The target is a bacterial dinitrogenase iron-molybdenum cofactor biosynthesis protein, possibly a single domain of it.

Target sequence: MKVIVTSEGKNLDSKVDQRFGRAKYFMLVDTDTMEYQVIDNEAVSQGGGAGVKAAQITIDSGAKVLLTGNVGPNAYEVLKSGGMDIIVGVNGTIREAIQKFKSGELKSEGGPNVASHHGLQ

Starting nanobody, numbered sequentially along the chain: QVQLVESGGGLVRTGGSLRLSCAASGSTEGVIFMKWYRQAPGLQREWIATIFRDRSPDYASSVEGRFTGSRENEETVYLYLNNLEPEDTAVYYCEVFNVFELKHYWGQGTQVTVSS

Modelled complex:
């Protein structure tokens, strides 16, 4: 499964970036192989609309799940409408976040059956 | 403002096929994916497919393997309905979310009726 995580750095021992729209990097991780790709967040330099642009980047990556600290309401609506499963309040390193996700410890806040709706409400 | 027009619905027998189309017009700059829903009589509207700009479509498990979505261009998508069954009888809707307006837009729908 492809998971995307907001990251302060470029490796799995980097900290989860608590900002979604202005995160330094997105880490696209295959949770089956632990191979990963670093994506520079081009939205970080935007004066406005960074959250929407960041959401577009993460949706286009093909990830099914986002792990991050905080997501603004506009970015959340774009991500949800794009079918992304969103997990907020994630702390620690990227490696720790992915391990918690794989073990089932991390759950979507307000955890709906998101895949069945793809942005219905 | 975005306007959506669906077409291609009709009456087919079980095992038949149809191609639905959805054309968006107006302020389409904020439309980055387009979705198909359906609503059978007495049921809630069901998401069935999302057509993205730069990746493969997503499908509901109820239609995966039988329905195929594709994009003709930035404003027009298709939904190919194959191996239709009576349970696929519904009004099929196209929907978009305009990311700059934060608003959902729906078409009027196109009726698909699958006879035994």

All structures and outcomes here are computed predictions, and none has been confirmed by experiment.

What does the replacement V99D, in the binder's CDR3, do to the starting template?

Predicted binding is weaker. V99 rests against the target's V52 and V78, whereas the variant cannot be placed reliably. A charged carboxylate is probably a poor partner for two nonpolar valines.

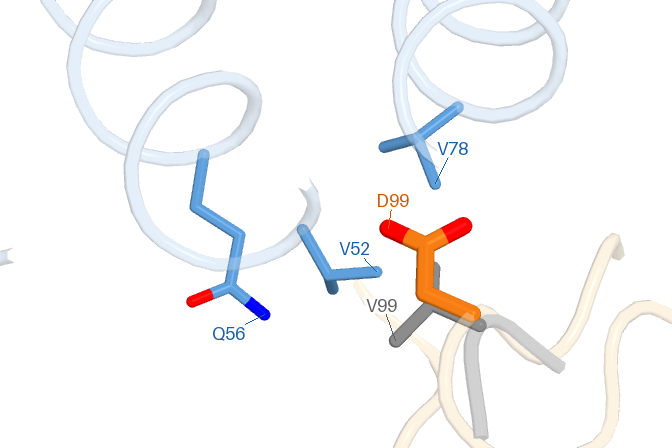
V99D laid onto the earlier pose, with the old side chain gray, the new one orange and target residues V52, Q56 and V78 blue. These views use one predicted model apiece and draw its polar contacts as dashes; the text follows the consensus of the predictions, so the two can differ.

How does H104Y, also in CDR3, compare with the template?

Predicted affinity is far lower. H104 only grazes the target's S81 and G119, and with tyrosine the binding arrangement becomes uncertain. The larger ring may not fit, but such faint contacts do not explain so large a loss.

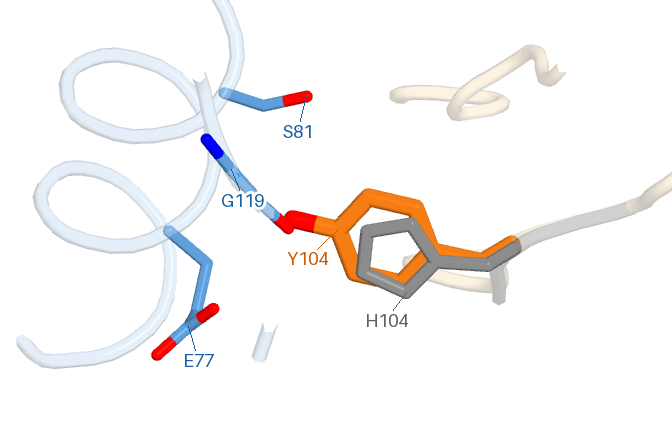
H104Y laid onto the earlier pose, with target residues E77, S81 and G119.

What happens with F33K in CDR1?

This round gives much weaker predicted binding. The ring of F33 lies against the target's S81 and G82, while the lysine variant has no dependable placement. Glycine leaves the backbone exposed, and a flat ring plausibly covers it better than a flexible, charged chain.

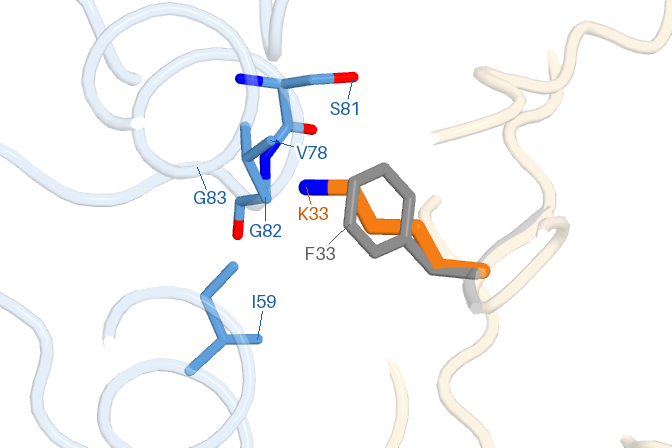
F33K laid onto the earlier pose, with target residues I59, V78, S81, G82 and G83.

What is the effect of F52D in CDR2?

Predicted affinity falls a long way. F52 makes nonpolar contact with the target's I59, and the variant finds no convincing fit. Aspartate likely gives up that contact while bringing negative charge toward the target's D60.

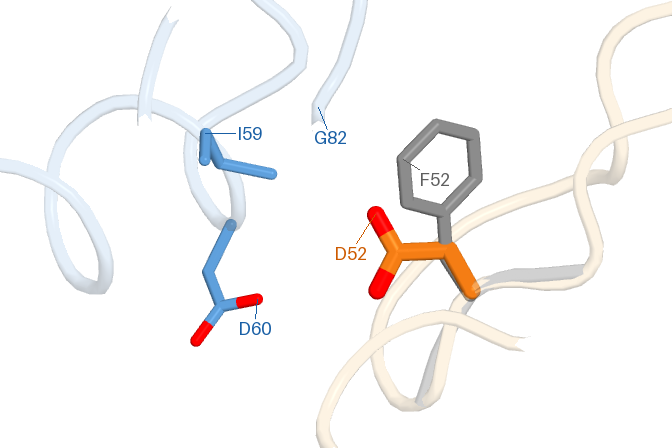
F52D laid onto the earlier pose, with target residues I59, D60 and G82.

How does the design respond to L102G in CDR3?

It is predicted to bind more weakly. L102 leans on the target's N74, and without it the complex is not modelled with confidence. Glycine removes the side chain and may also loosen the loop.

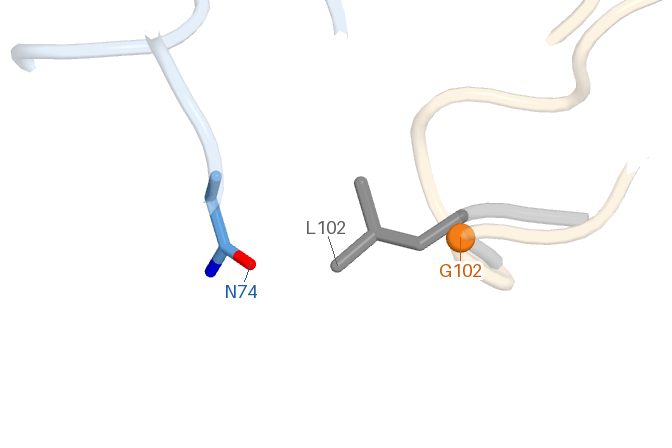
L102G, with target residue N74.

What does V99Y do in the same loop?

Predicted affinity is lower. Valine's contacts with the target's V52 and V78 give way to an uncertain arrangement. Since aspartate also fares poorly, this spot seems to suit a compact nonpolar group, and tyrosine may be too bulky.

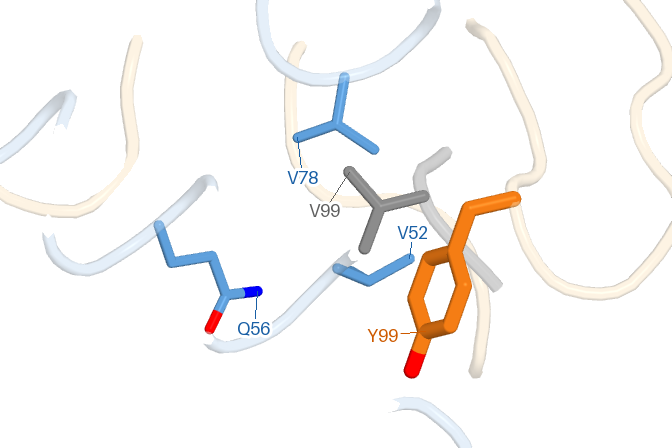
V99Y, with target residues V52, Q56 and V78.

Where does F97L, in CDR3, leave the design?

Predicted binding is stronger, and this variant becomes the template. Leucine touches the same target residues as phenylalanine: E77, V78 and S81. Elsewhere, the binder's H104 gains a hydrogen bond to the target's E77, and its Y37 gains one to the backbone of G119 while losing contact with L120. The smaller side chain may let its neighbors settle closer to the target.

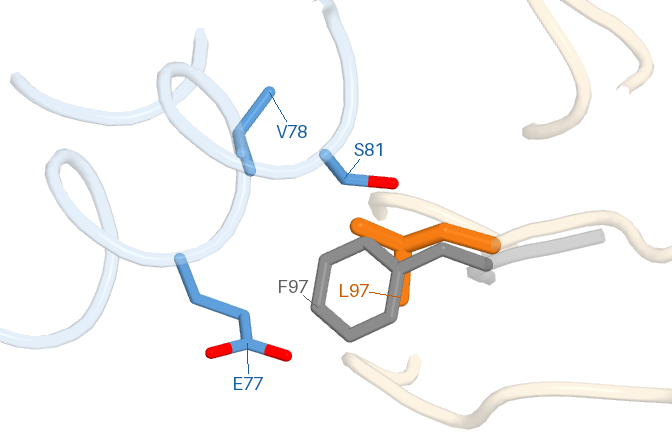
F97L, with target residues E77, V78 and S81.

What follows from making the same replacement in CDR1, F33L?

Predicted affinity is far lower. Leucine scarcely reaches the target's S81 and G82, which F33 covers, and the binder shifts position. Its K35 loses a hydrogen bond to S81, and its Y37 loses those to the backbone of H118 and G119. Nonpolar character alone is evidently insufficient here, so the ring's shape probably matters.

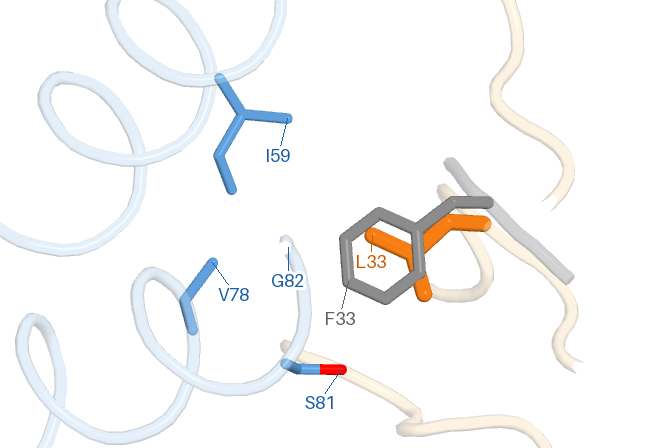
F33L, with target residues I59, V78, S81 and G82.

How does D54R, in CDR2, fare?

Predicted affinity rises, and D54R joins F97L in the template. D54 sits close to the target's D60, pairing two negative charges. R54 instead rests against D60, and the binder's neighboring R53 forms a salt bridge with it. Relief of repulsion and the new bridge may both contribute.

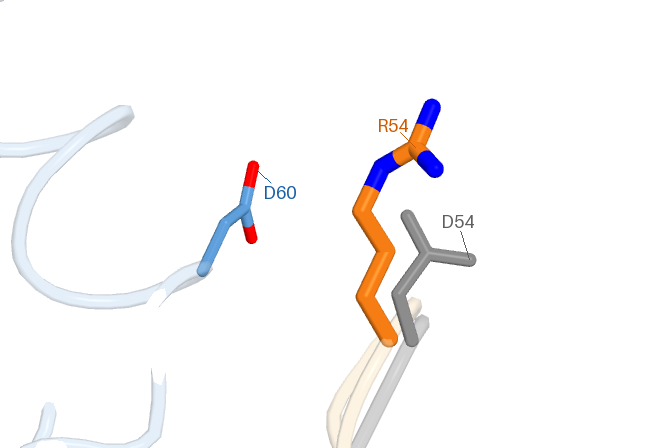
D54R, with target residue D60.

What comes of D58L in the same loop?

Predicted binding is about the same, so the template stays. D58 has a salt bridge to the target's K64 and a hydrogen bond to H118, whereas leucine only brushes G82 and G83. The binder's T50 also loses its bond to H118. Its R55, however, gains contact with the target's I59, bonds to the backbone of A63 and escapes the like charge of K64, which may offset the losses.

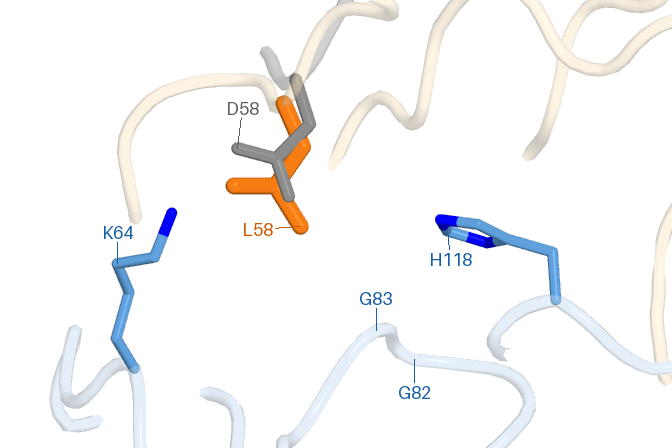
D58L, with target residues K64, G82, G83 and H118.

What does L97Q do in CDR3?

Predicted binding weakens. Leucine's close fit against the target's E77, V78 and S81 is traded for a hydrogen bond to S81. That bond apparently does not repay the lost nonpolar contact, so L97 stays.

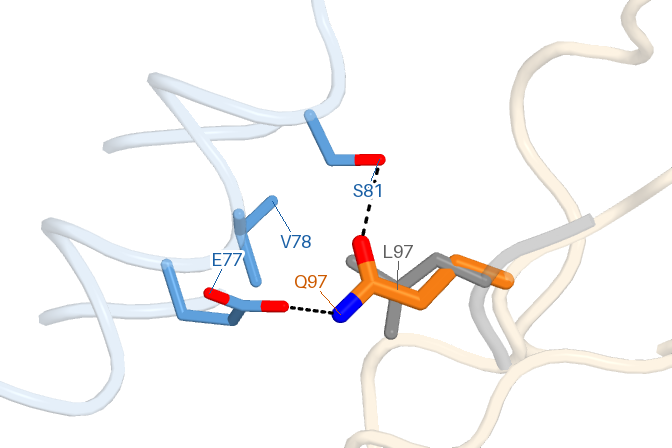
L97Q, with target residues E77, V78 and S81.

How does F52Y, in CDR2, compare with the template?

Predicted affinity is essentially unchanged, and F52 is kept. Phenylalanine touches the target's I59 and G82, while tyrosine holds on to I59 and hydrogen-bonds to the G82 backbone. Together with F52D, this suggests that the ring's contact matters and the added hydroxyl brings little net benefit.

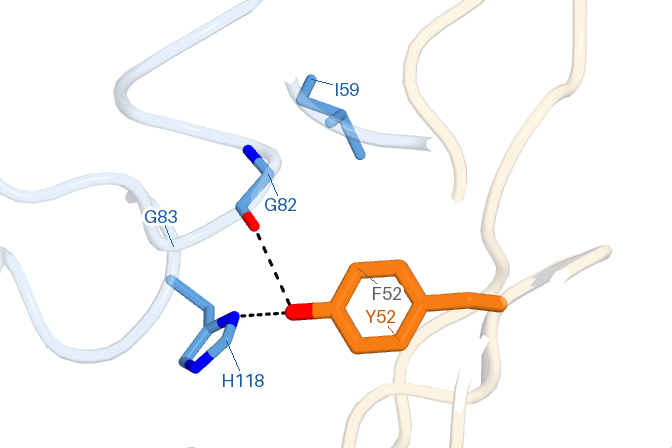
F52Y, with target residues I59, G82, G83 and H118.

What is the result of K35S in CDR1?

Much weaker binding is predicted. K35 hydrogen-bonds to the backbone of the target's S81 and H118, while serine makes no lasting contact. The binder's Y37 and D58 also lose their bonds to H118. Lysine's long reach seems to tie two stretches of the target to the binder, a job for which serine is too short.

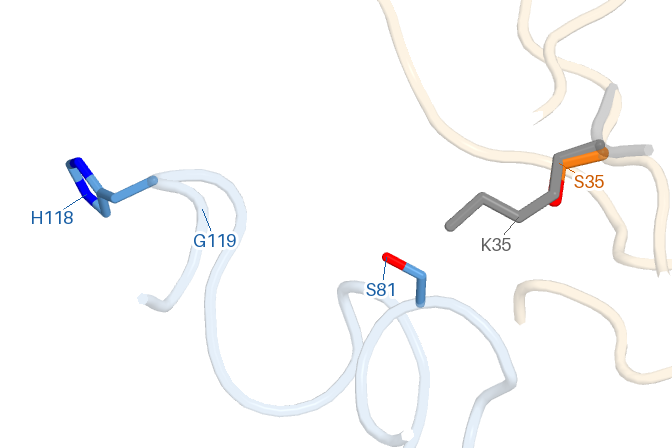
K35S, with target residues S81, H118 and G119.

What happens with I32P, also in CDR1?

Predicted affinity holds level, and I32 remains in the template. Both side chains touch the target's Q56, which may be why proline is tolerated. The salt bridge from the binder's R53 to the target's D60 disappears at no evident net cost.

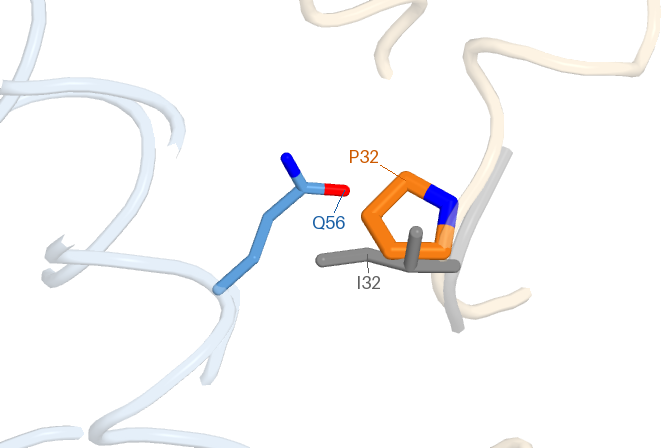
I32P, with target residue Q56.

How does the design respond to F33H?

Predicted affinity is lower. F33 touches the target's I59, S81 and G82, whereas histidine hydrogen-bonds to the last two but leaves I59. The binder's K35 and V99 pick up contacts with the target's S81 and Q56, yet K35 loses its bond to the H118 backbone and W106 parts from L120. The drop is milder than with lysine or leucine, suggesting that a flat ring helps and a nonpolar one suits best.

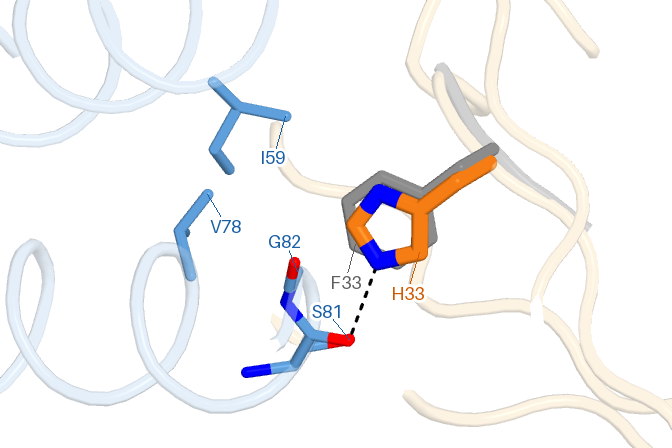
F33H, with target residues I59, V78, S81 and G82.

What does L102G do now that the template carries F97L+D54R?

Predicted binding is again weaker. Leucine's contact with the target's N74 vanishes, and glycine forms no stable substitute. Although the binder's R55 gains contact with the target's D60, its Y37 loses a bond to the H118 backbone and its W106 leaves L120. Both rounds suggest that L102 helps seat the binder.

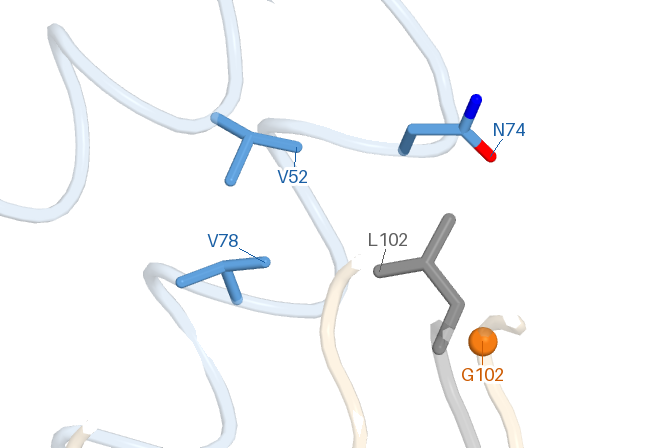
L102G, with target residues V52, N74 and V78.

What is the effect of V99I in CDR3?

Predicted affinity is higher, making F97L+D54R+V99I the template. Isoleucine keeps valine's contacts with the target's V52 and V78 and also reaches Q56. The binder's I32, K35 and R55 gain contacts with the target's I59, S81 and K64, respectively, though D58 loses its salt bridge to K64. One extra carbon seems to fill the space without tyrosine's bulk or aspartate's charge.

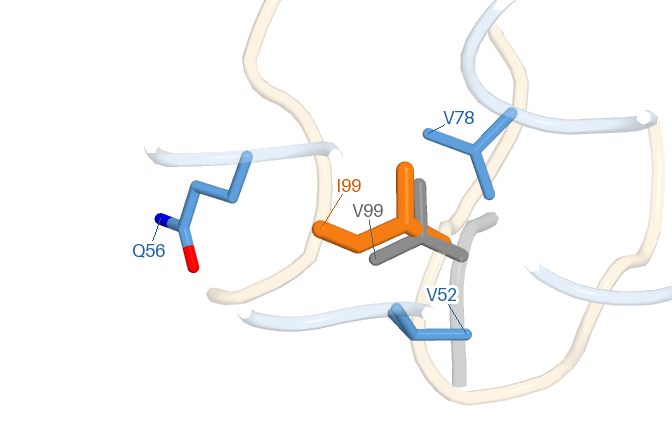
V99I, with target residues V52, Q56 and V78.

What comes of I99T at the same position?

Predicted affinity drops, so I99 stays. Threonine still touches the target's V78 and hydrogen-bonds to Q56, but it gives up V52, as does the binder's F100. The binder's R53 and R54 gain interactions with the target's D60, including a salt bridge from R54, without making up the difference. A smaller, polar group probably covers the valines too poorly.

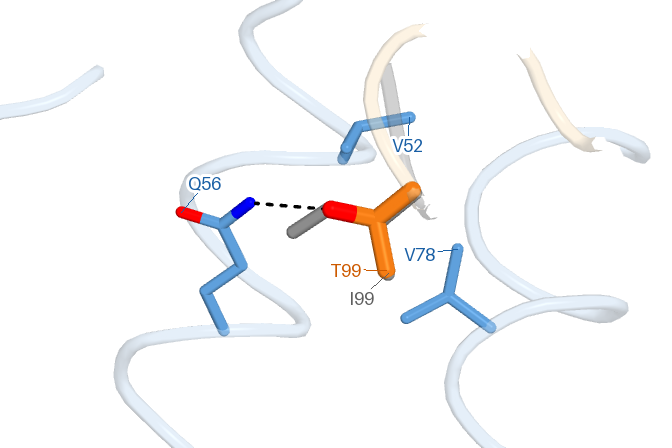
I99T, with target residues V52, Q56 and V78.

How does F100L, next along CDR3, fare?

There is little change in predicted binding, and the template is retained. F100 touches the target's V52, while leucine has no persistent contact, and the binder's R55 also loses contact with the target's K64. These interactions appear to contribute little.

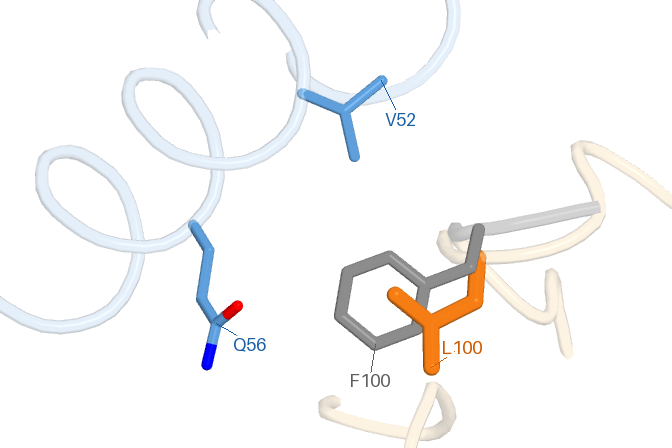
F100L, with target residues V52 and Q56.

The best design overall carries F97L+D54R+V99I. Its predicted binding is far stronger than that of the starting nanobody, and its interface is modelled with confidence.

Final sequence: QVQLVESGGGLVRTGGSLRLSCAASGSTEGVIFMKWYRQAPGLQREWIATIFRRRSPDYASSVEGRFTGSRENEETVYLYLNNLEPEDTAVYYCEVLNIFELKHYWGQGTQVTVSS

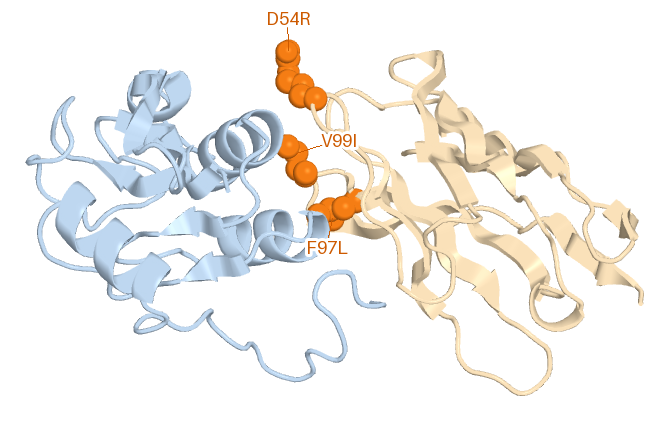
The whole final complex, with the target pale blue, the binder pale orange and the side chains that differ from the start as orange spheres.

The predictions favor a binder that covers the target's helical surface with well-sized nonpolar side chains. In CDR3, that means leucine at 97 against the target's V78, isoleucine at 99 against V52, Q56 and V78, and leucine at 102 against N74. Around the target's I59, S81 and G82, they favor phenylalanine at binder position 33 and either phenylalanine or tyrosine at 52.

The favored polar residues are the binder's K35, reaching the target's S81, its H104, bonding to E77, and its R54, in place of an acid beside D60. Binder positions 32, 58 and 100 each tolerate the one replacement tried.

The predictions argue against charge at binder positions 33, 52 and 99, tyrosine at 99 or 104, leucine at 33, and cutting back the side chain at 35 or 102. They also disfavor trading nonpolar contact for a hydrogen bond at 33, 97 or 99, where each such exchange lowers predicted affinity.